# Designing a minibinder for an HPF/RaiA protein

A site that mixes oily and charged groups poses a chemical problem: covering the oily ones releases water, but any polar group buried with them needs a new partner. The HPF/RaiA family ribosome-associated protein from *Hufsiella ginkgonis* presents such a surface across its β-strands, loops and an adjacent helix.

Target: MQILSNTDKNIPGNERFHAYLEEKLTTSLHRFSNRITRVEAHLGDENGQRNSDDDKRCLLEAHLVGHQPVVVTAHAAEVEQSINAAIAKLKAALDTVVGKLTDHYR

Starting 73-residue binder: SRKERVKRYKEKIKKLGGLPVYPVDSPRDMKSIVKYMKDKLGGLTEKEVAREMKKRYPEYEDLLEEVLKELEQ

Modelled complex:
Amino acid sequence: MQILSNTDKNIPGNERFHAYLEEKLTTSLHRFSNRITRVEAHLGDENGQRNSDDDKRCLLEAHLVGHQPVVVTAHAAEVEQSINAAIAKLKAALDTVVGKLTDHYR
Amino acid sequence: SRKERVKRYKEKIKKLGGLPVYPVDSPRDMKSIVKYMKDKLGGLTEKEVAREMKKRYPEYEDLLEEVLKELEQ
């Protein structure tokens, strides 16, 4: 499972942050590792000049074997919180998608 | 030209088959996805992307209409 990350100009990205994100996604999604070929993480700031406290955004795009990609997004006050919320949404979406792709016997 | 950019964008969207978006339950989330599609495919503004997505994804018509209202300020 390959992990790619991009950060918005308002959220500094570096090698250590990418390594953190790679480990977090790999660990959190490991039960889907045979179904996921790649996860792209896009981290940004929603430009919250209106004093929004939930202005950090995490978007995850999961590329799957035998299915079109799944995209989720979440917002939170802190970057790590937005990542955790997006992971939770992605796991729920993948449970639904993988369940539909599961073979069954009669 | 704009016509050529819209044509190229439509071909990219058609080739992708559309991205399933789970879960989407707010205009804020939809606006983030519109911006993502704009950045990913290129060549159009957020308004233009939202209009094309509205045509492509009728299940999200209400959310995309709200996004368009916000962008048309």

Every structure and outcome here is computed, and none is measured. Each trial modifies the reference, meaning the best design so far. Changed residues belong to the binder, and their contact partners to the target.

## Trial 1: P20S/S32T

Problem: Pro20 rests against target Gln68, Pro69 and Val70 and pairs backbones with Val71; Ser32 hydrogen-bonds to Glu46 and His75. Does P20S/S32T leave affinity intact?

Solution: No, predicted affinity actually increases, making this the reference. Ser20 adds hydrogen bonds to Gln68 and the Pro69 backbone, the latter probably through the NH that proline lacks. Thr32 adds packing against Arg57 and Thr73. Either change could be responsible.

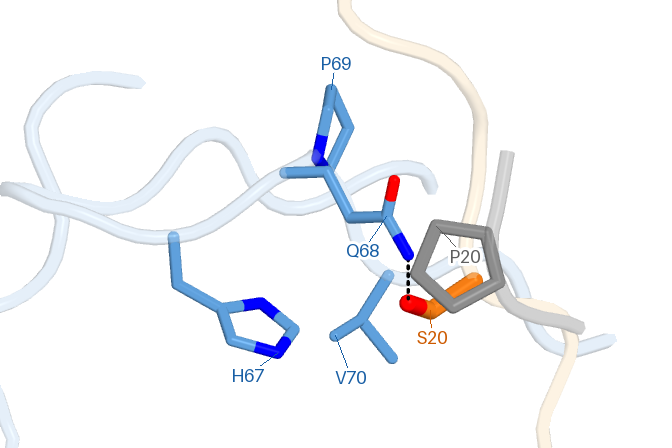
P20S, with the old side chain gray, the new one orange, and target Gln68, Pro69 and Val70 blue. Dashes in these pictures mark polar contacts in a single prediction; the description keeps to bonds found in a majority of the models.

## Trial 2: G18V/K40H

Problem: Loop residue Gly18 grazes target Gln68 and Pro69, while helical Lys40 forms a salt bridge with Glu61. Does G18V/K40H weaken binding?

Solution: Yes, it is predicted to. Val18 gains nothing, and the shorter, mostly neutral His40 hardly reaches Glu61, so the lost bridge is a likely cause.

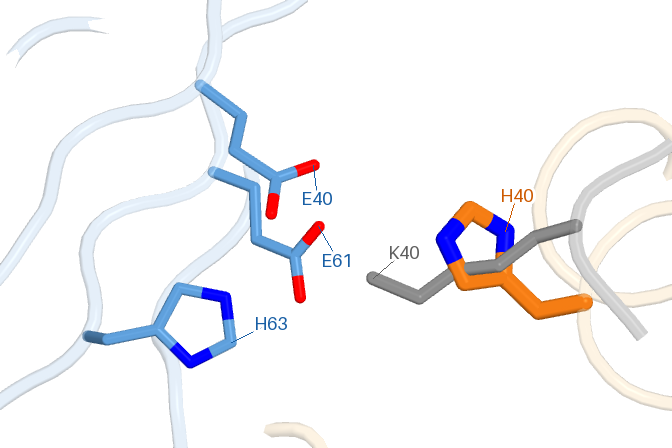
K40H beside target Glu40, Glu61 and His63.

## Trial 3: L16F/R28I

Problem: Leu16 skims target Pro69; helical Arg28 bridges to Glu46, hydrogen-bonds to the Asp54 backbone and touches His75. How does L16F/R28I affect the thermodynamic favourability of binding?

Solution: It goes down in the model. Phe16 finds no lasting partner, and Ile28 retains only His75. A hydrocarbon presumably suits this acidic loop poorly.

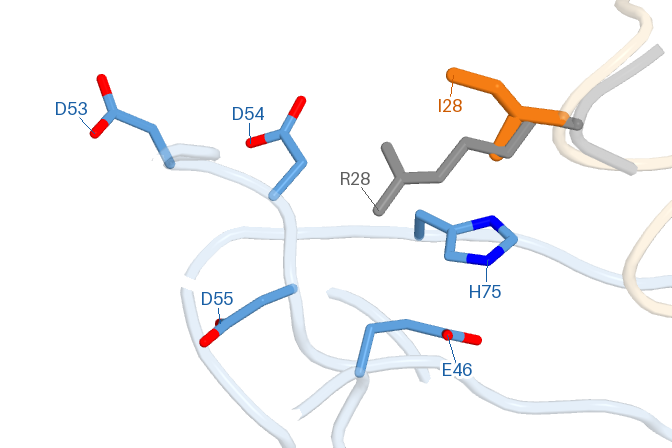
R28I beside target Glu46, Asp54 and His75.

## Trial 4: S20T/I33S

Problem: Ser20 pairs with target Pro69 and Val71, and helical Ile33 leans on Thr73. If built, would S20T/I33S beat the reference at binding?

Solution: Probably not; it is predicted to fall far short. No reliable bound arrangement emerges, so blaming lost hydrophobic packing at position 33 is conjecture.

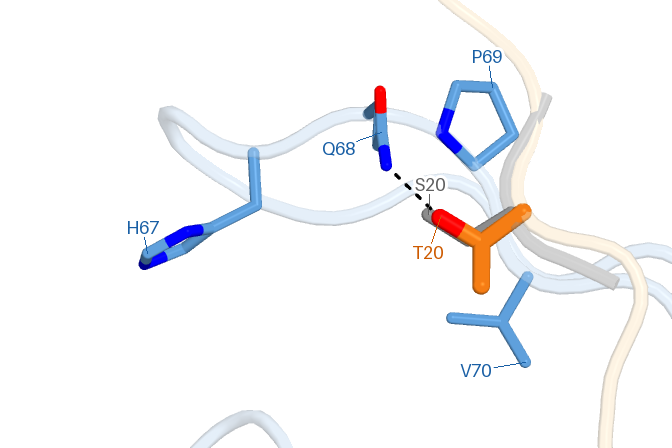
S20T beside target Gln68, Pro69 and Val70.

## Trial 5: S20N/I33M

Problem: Ser20 also hydrogen-bonds to target Gln68, while Ile33 covers Thr73. True or false: S20N/I33M would boost affinity.

Solution: False; computed affinity goes down. The binder's placement is uncertain, so contacts cannot explain why.

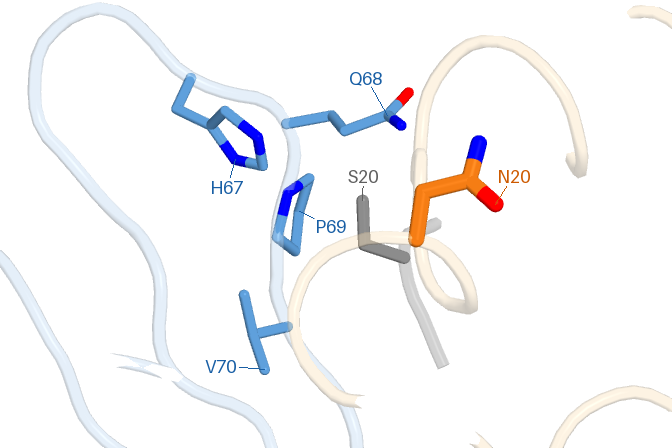
S20N, laid onto the reference's pose, beside target Gln68, Pro69 and Val70.

## Trial 6: R28W/Y36L

Problem: Arg28 engages target Glu46, Asp54 and His75; Tyr36, on the same helix, covers His42 and Leu59 and hydrogen-bonds to Glu61. Does R28W/Y36L leave affinity intact?

Solution: No, predicted affinity drops sharply, with no dependable pose. Removing both a positive charge and a hydroxyl may leave the target's acids unpartnered.

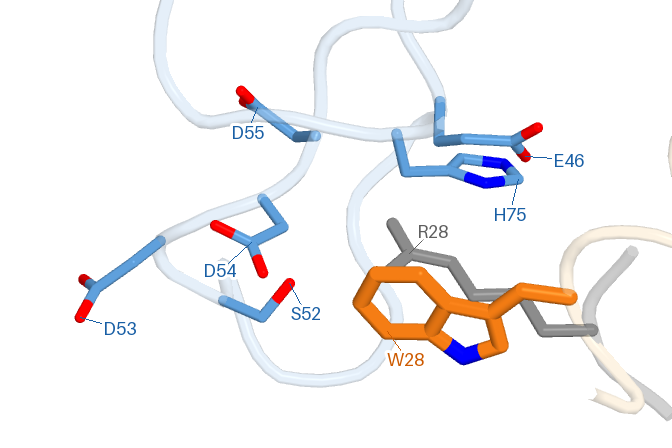
R28W beside target Glu46, Asp54 and His75.

## Trial 7: L19M/D29L

Problem: Leu19 touches target Pro69 and Val71; helical Asp29 touches Thr73, hydrogen-bonds to His75 and bridges to Lys89. Does L19M/D29L weaken binding?

Solution: Yes, modelled binding weakens. Met19 keeps only Val71. Leu29 meets Thr73 and Ala74, which probably cannot repay two lost polar interactions.

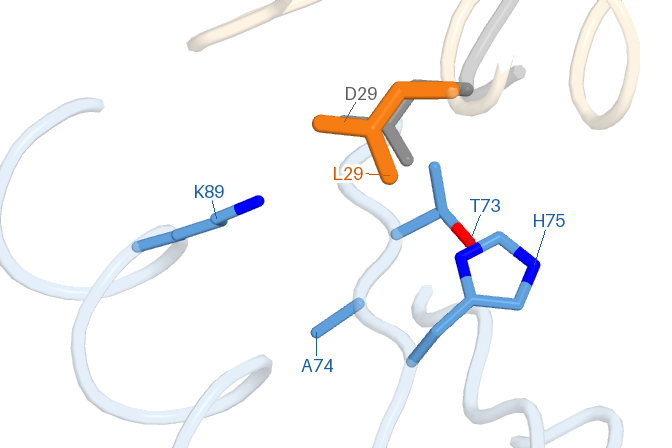
D29L beside target Thr73, Ala74, His75 and Lys89.

## Trial 8: S20V/P23G

Problem: Ser20 hydrogen-bonds to target Gln68, Pro69 and Val71; Pro23, just past the binder's strand, touches Lys89. How does S20V/P23G affect the favourability of binding?

Solution: It is predicted to go up, and both changes carry forward. Val20 loses the Gln68 bond but keeps both backbone bonds. The Gly23 backbone bonds to Lys89, and binder Tyr22 gains Val72 and Ala92. Glycine's flexibility may help the strand settle.

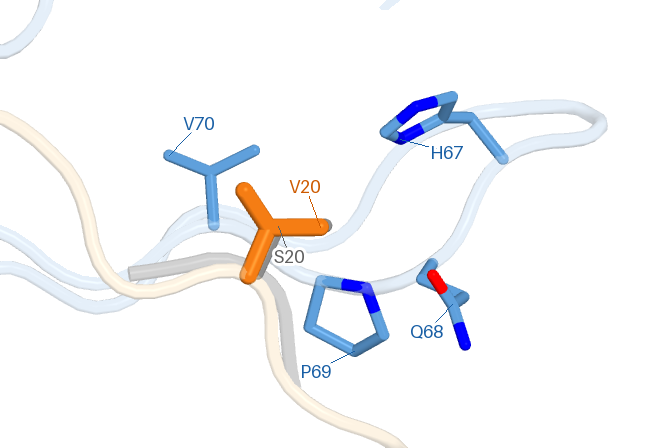
S20V beside target Gln68, Pro69 and Val70.

## Trial 9: Y22R/M37Y

Problem: Strand residue Tyr22 pairs with target Val71 and touches Val72, Ala92 and Ala93; helical Met37 has no lasting contact. If built, would Y22R/M37Y outbind the reference?

Solution: Most likely yes, by prediction, and it becomes the reference. Arg22 keeps the pairing and lies against Ala93 and Thr96, while binder Val21 and Ile33 gain Val71. Tyr37 has no steady partner, so the benefit may come from a closer overall fit.

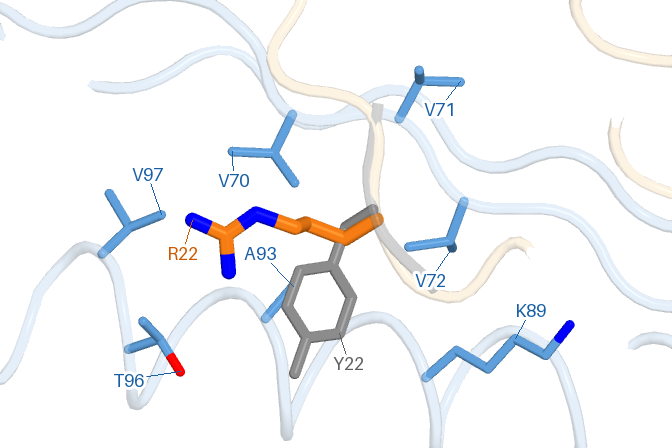
Y22R beside target Val71, Ala93 and Thr96.

## Trial 10: V20P/R22Y

Problem: Val20 pairs with target Pro69 and Val71; Arg22 lies against Ala93 and Thr96. True or false: V20P/R22Y would boost affinity.

Solution: False; predicted affinity falls steeply. Tyr22 reaches Val70, Ala93 and Val97, but Pro20 loses the Pro69 backbone bond, and binder Asp25 its bridge to Lys89. Proline's missing NH probably contributes.

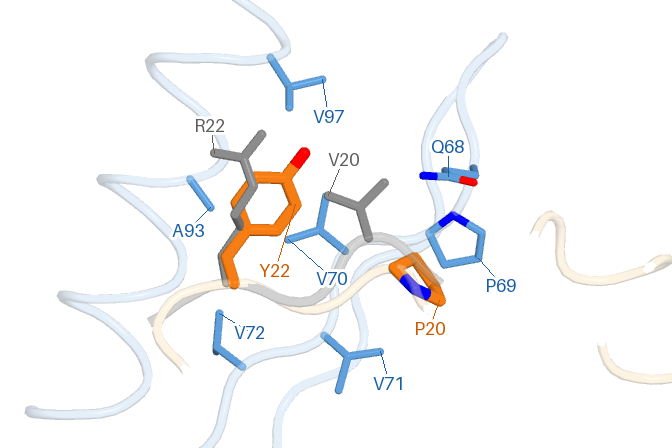
V20P/R22Y beside target Pro69, Val71, Ala93 and Val97.

## Trial 11: V21A/D25N

Problem: Strand residue Val21 sits against target Val71, and loop residue Asp25 bridges to Lys89. Does V21A/D25N leave affinity intact?

Solution: No, computed affinity drops greatly. Ala21 scarcely reaches Val71, Asn25 loses the bridge, and binder Arg22 approaches the like-charged target Lys100. Both packing and electrostatics plausibly suffer.

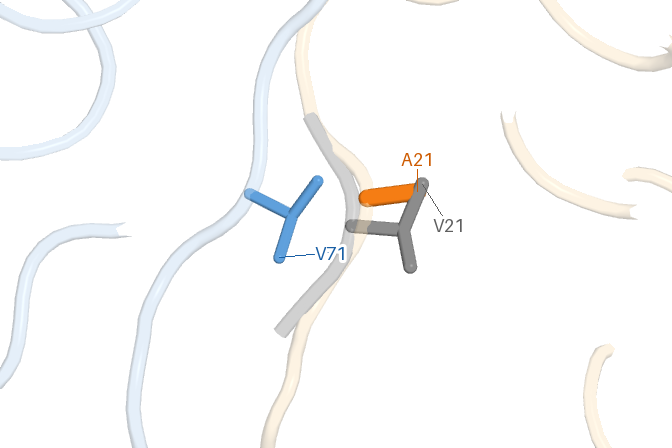
V21A beside target Val71.

## Trial 12: D25F/K31E

Problem: Asp25 pairs its charge with target Lys89; helical Lys31 has no steady partner. Does D25F/K31E weaken binding?

Solution: Yes, severely, in the prediction. Phe25 touches Val72 instead, Glu31 stays unengaged, and binder Arg22 and Gly23 lose their backbone bonds to the target. This suggests that Asp25 helps anchor the segment.

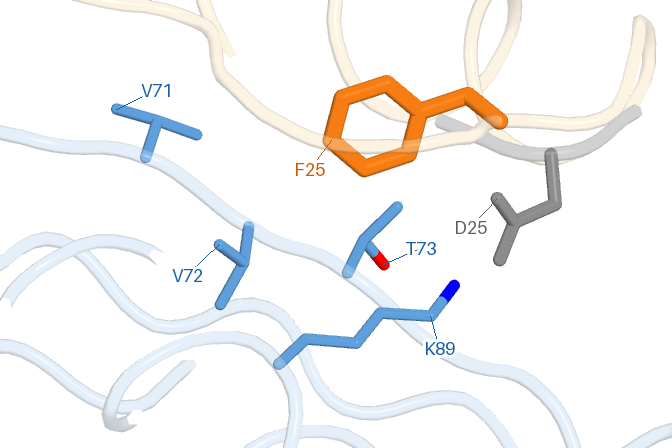
D25F beside target Val72 and Lys89.

## Trial 13: R22M/D29E

Problem: Arg22 contacts target Val71, Ala93 and Thr96; Asp29 engages Thr73, His75 and Lys89. How does R22M/D29E affect the favourability of binding?

Solution: It is computed to go down. Met22 keeps those contacts and adds Val70. Glu29 preserves the salt bridge but loses the His75 bond, hinting that length matters alongside charge.

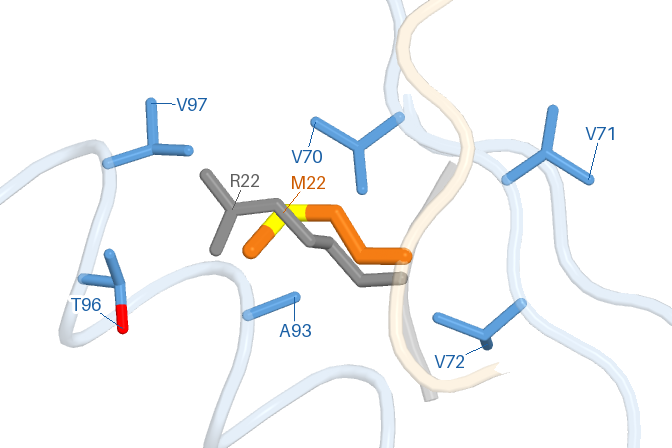
R22M beside target Val70, Ala93 and Thr96.

## Trial 14: L19V/Y36K

Problem: Leu19 touches target Glu61, Pro69 and Val71; Tyr36 bonds to His42 and Glu61 and covers Leu59 and Val71. If built, would L19V/Y36K outbind the reference?

Solution: Probably not; it is expected to fall far short. Val19 keeps only Val71, and Lys36 only Leu59. Despite nearby acids, lysine apparently cannot replace a broad ring bearing a hydroxyl.

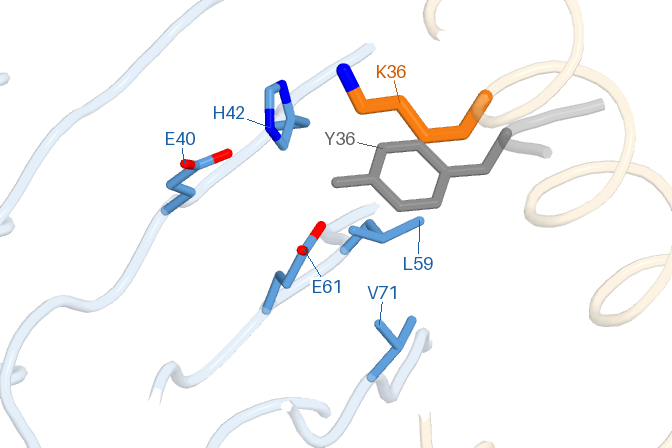
Y36K beside target His42, Leu59 and Glu61.

## Trial 15: V6S/V20S

Problem: Val6, in the first helix, has no lasting contact; Val20 touches target Gln68 and Val70 and pairs with Pro69 and Val71. True or false: V6S/V20S would boost affinity.

Solution: True, predicted affinity goes up, giving a new reference. Ser6 stays unengaged and Ser20 keeps the pairing. Binder Leu19 loses packing, but binder Tyr37 now bonds to Glu61 and touches Val71, possibly reflecting a helpful shift in fit.

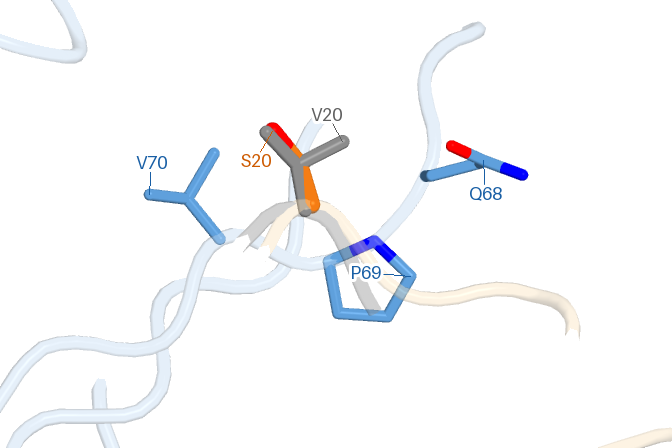
V20S beside target Gln68, Pro69 and Val70.

## Trial 16: L19I/R22Y

Problem: Leu19 now only brushes target Glu61, Gln68 and Pro69; Arg22 touches Val70 and Ala93 and pairs with Val71. Does L19I/R22Y leave affinity intact?

Solution: No, modelled affinity plunges. Binder Ile19 and Ser20 gain hydrogen bonds to Gln68, and Tyr22 adds Val97, so the contacts leave the loss unexplained.

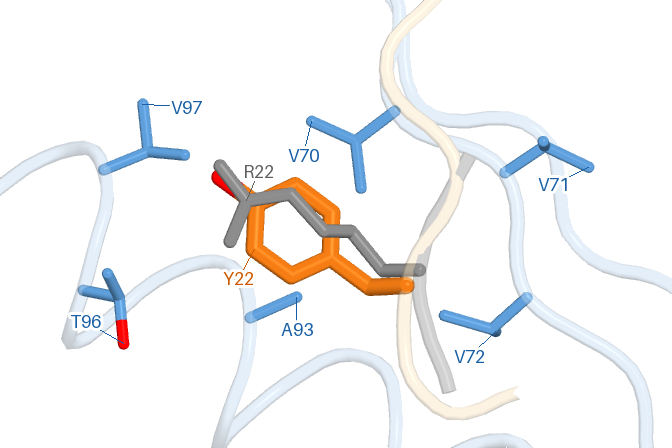
R22Y beside target Val70, Ala93 and Val97.

## Trial 17: K3R/L19I

Problem: Lys3, in the first helix, lacks a steady partner; Leu19 skims target Glu61, Gln68 and Pro69. Does K3R/L19I weaken binding?

Solution: Yes, it is predicted to. Arg3 stays unengaged, while Ile19 touches Val71 and bonds to Gln68 through its backbone. No cause is evident.

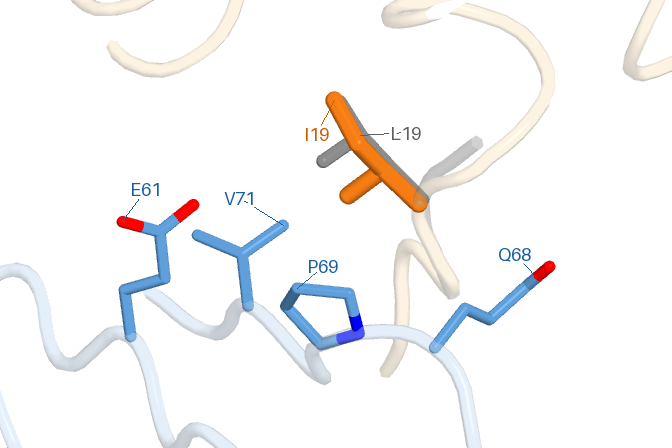
L19I beside target Gln68, Pro69 and Val71.

## Trial 18: R22Y/D62K

Problem: Arg22 contacts target Val70, Val71 and Ala93; Asp62, in the fourth helix, has no lasting contact. How does R22Y/D62K affect the favourability of binding?

Solution: It goes down sharply in the model. Tyr22 keeps Val71 and Ala93 but loses Val70, and Lys62 stays unengaged. Every trial restoring Tyr22 fares far worse, which implicates that change without isolating it.

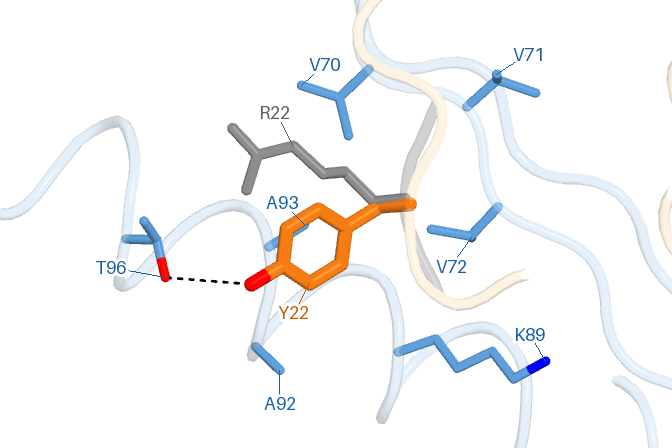
R22Y beside target Val70, Val71 and Ala93.

## What the target wants

The best design comes from trial 15. It carries V6S/P20S/Y22R/P23G/S32T/M37Y and is predicted to bind far better than the start, with a confidently modelled interface.

Final binder: SRKERSKRYKEKIKKLGGLSVRGVDSPRDMKTIVKYYKDKLGGLTEKEVAREMKKRYPEYEDLLEEVLKELEQ

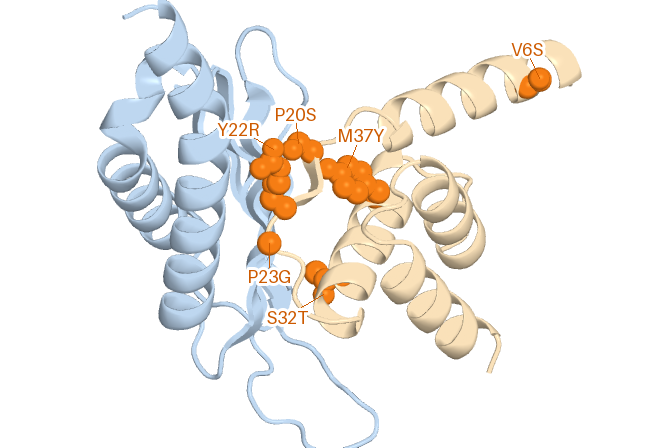
The final complex, with the target pale blue, the binder pale orange and side chains that differ from the start as orange spheres.

The predictions favor a binder strand that pairs with the backbone of target Pro69 and Val71. It works best with serine or valine at position 20, Val21 for hydrophobic packing, and Arg22 against target Ala93. Next, binder Gly23 and Asp25 offer target Lys89 a backbone bond and a negative charge.

Along the binder's second helix, they favor positive Arg28 facing target Glu46, positive Lys40 facing Glu40 and Glu61, and short, acidic Asp29 facing His75 and Lys89. Branched binder residues Thr32 and Ile33 cover target Thr73, while binder Tyr36 and Tyr37 combine ring packing with hydrogen bonds to Glu61.

They disfavor proline at binder position 20, tyrosine at 22, isoleucine at 19, and trading salt bridges for hydrophobic bulk. Because the changes come in pairs, each single-residue preference remains an inference.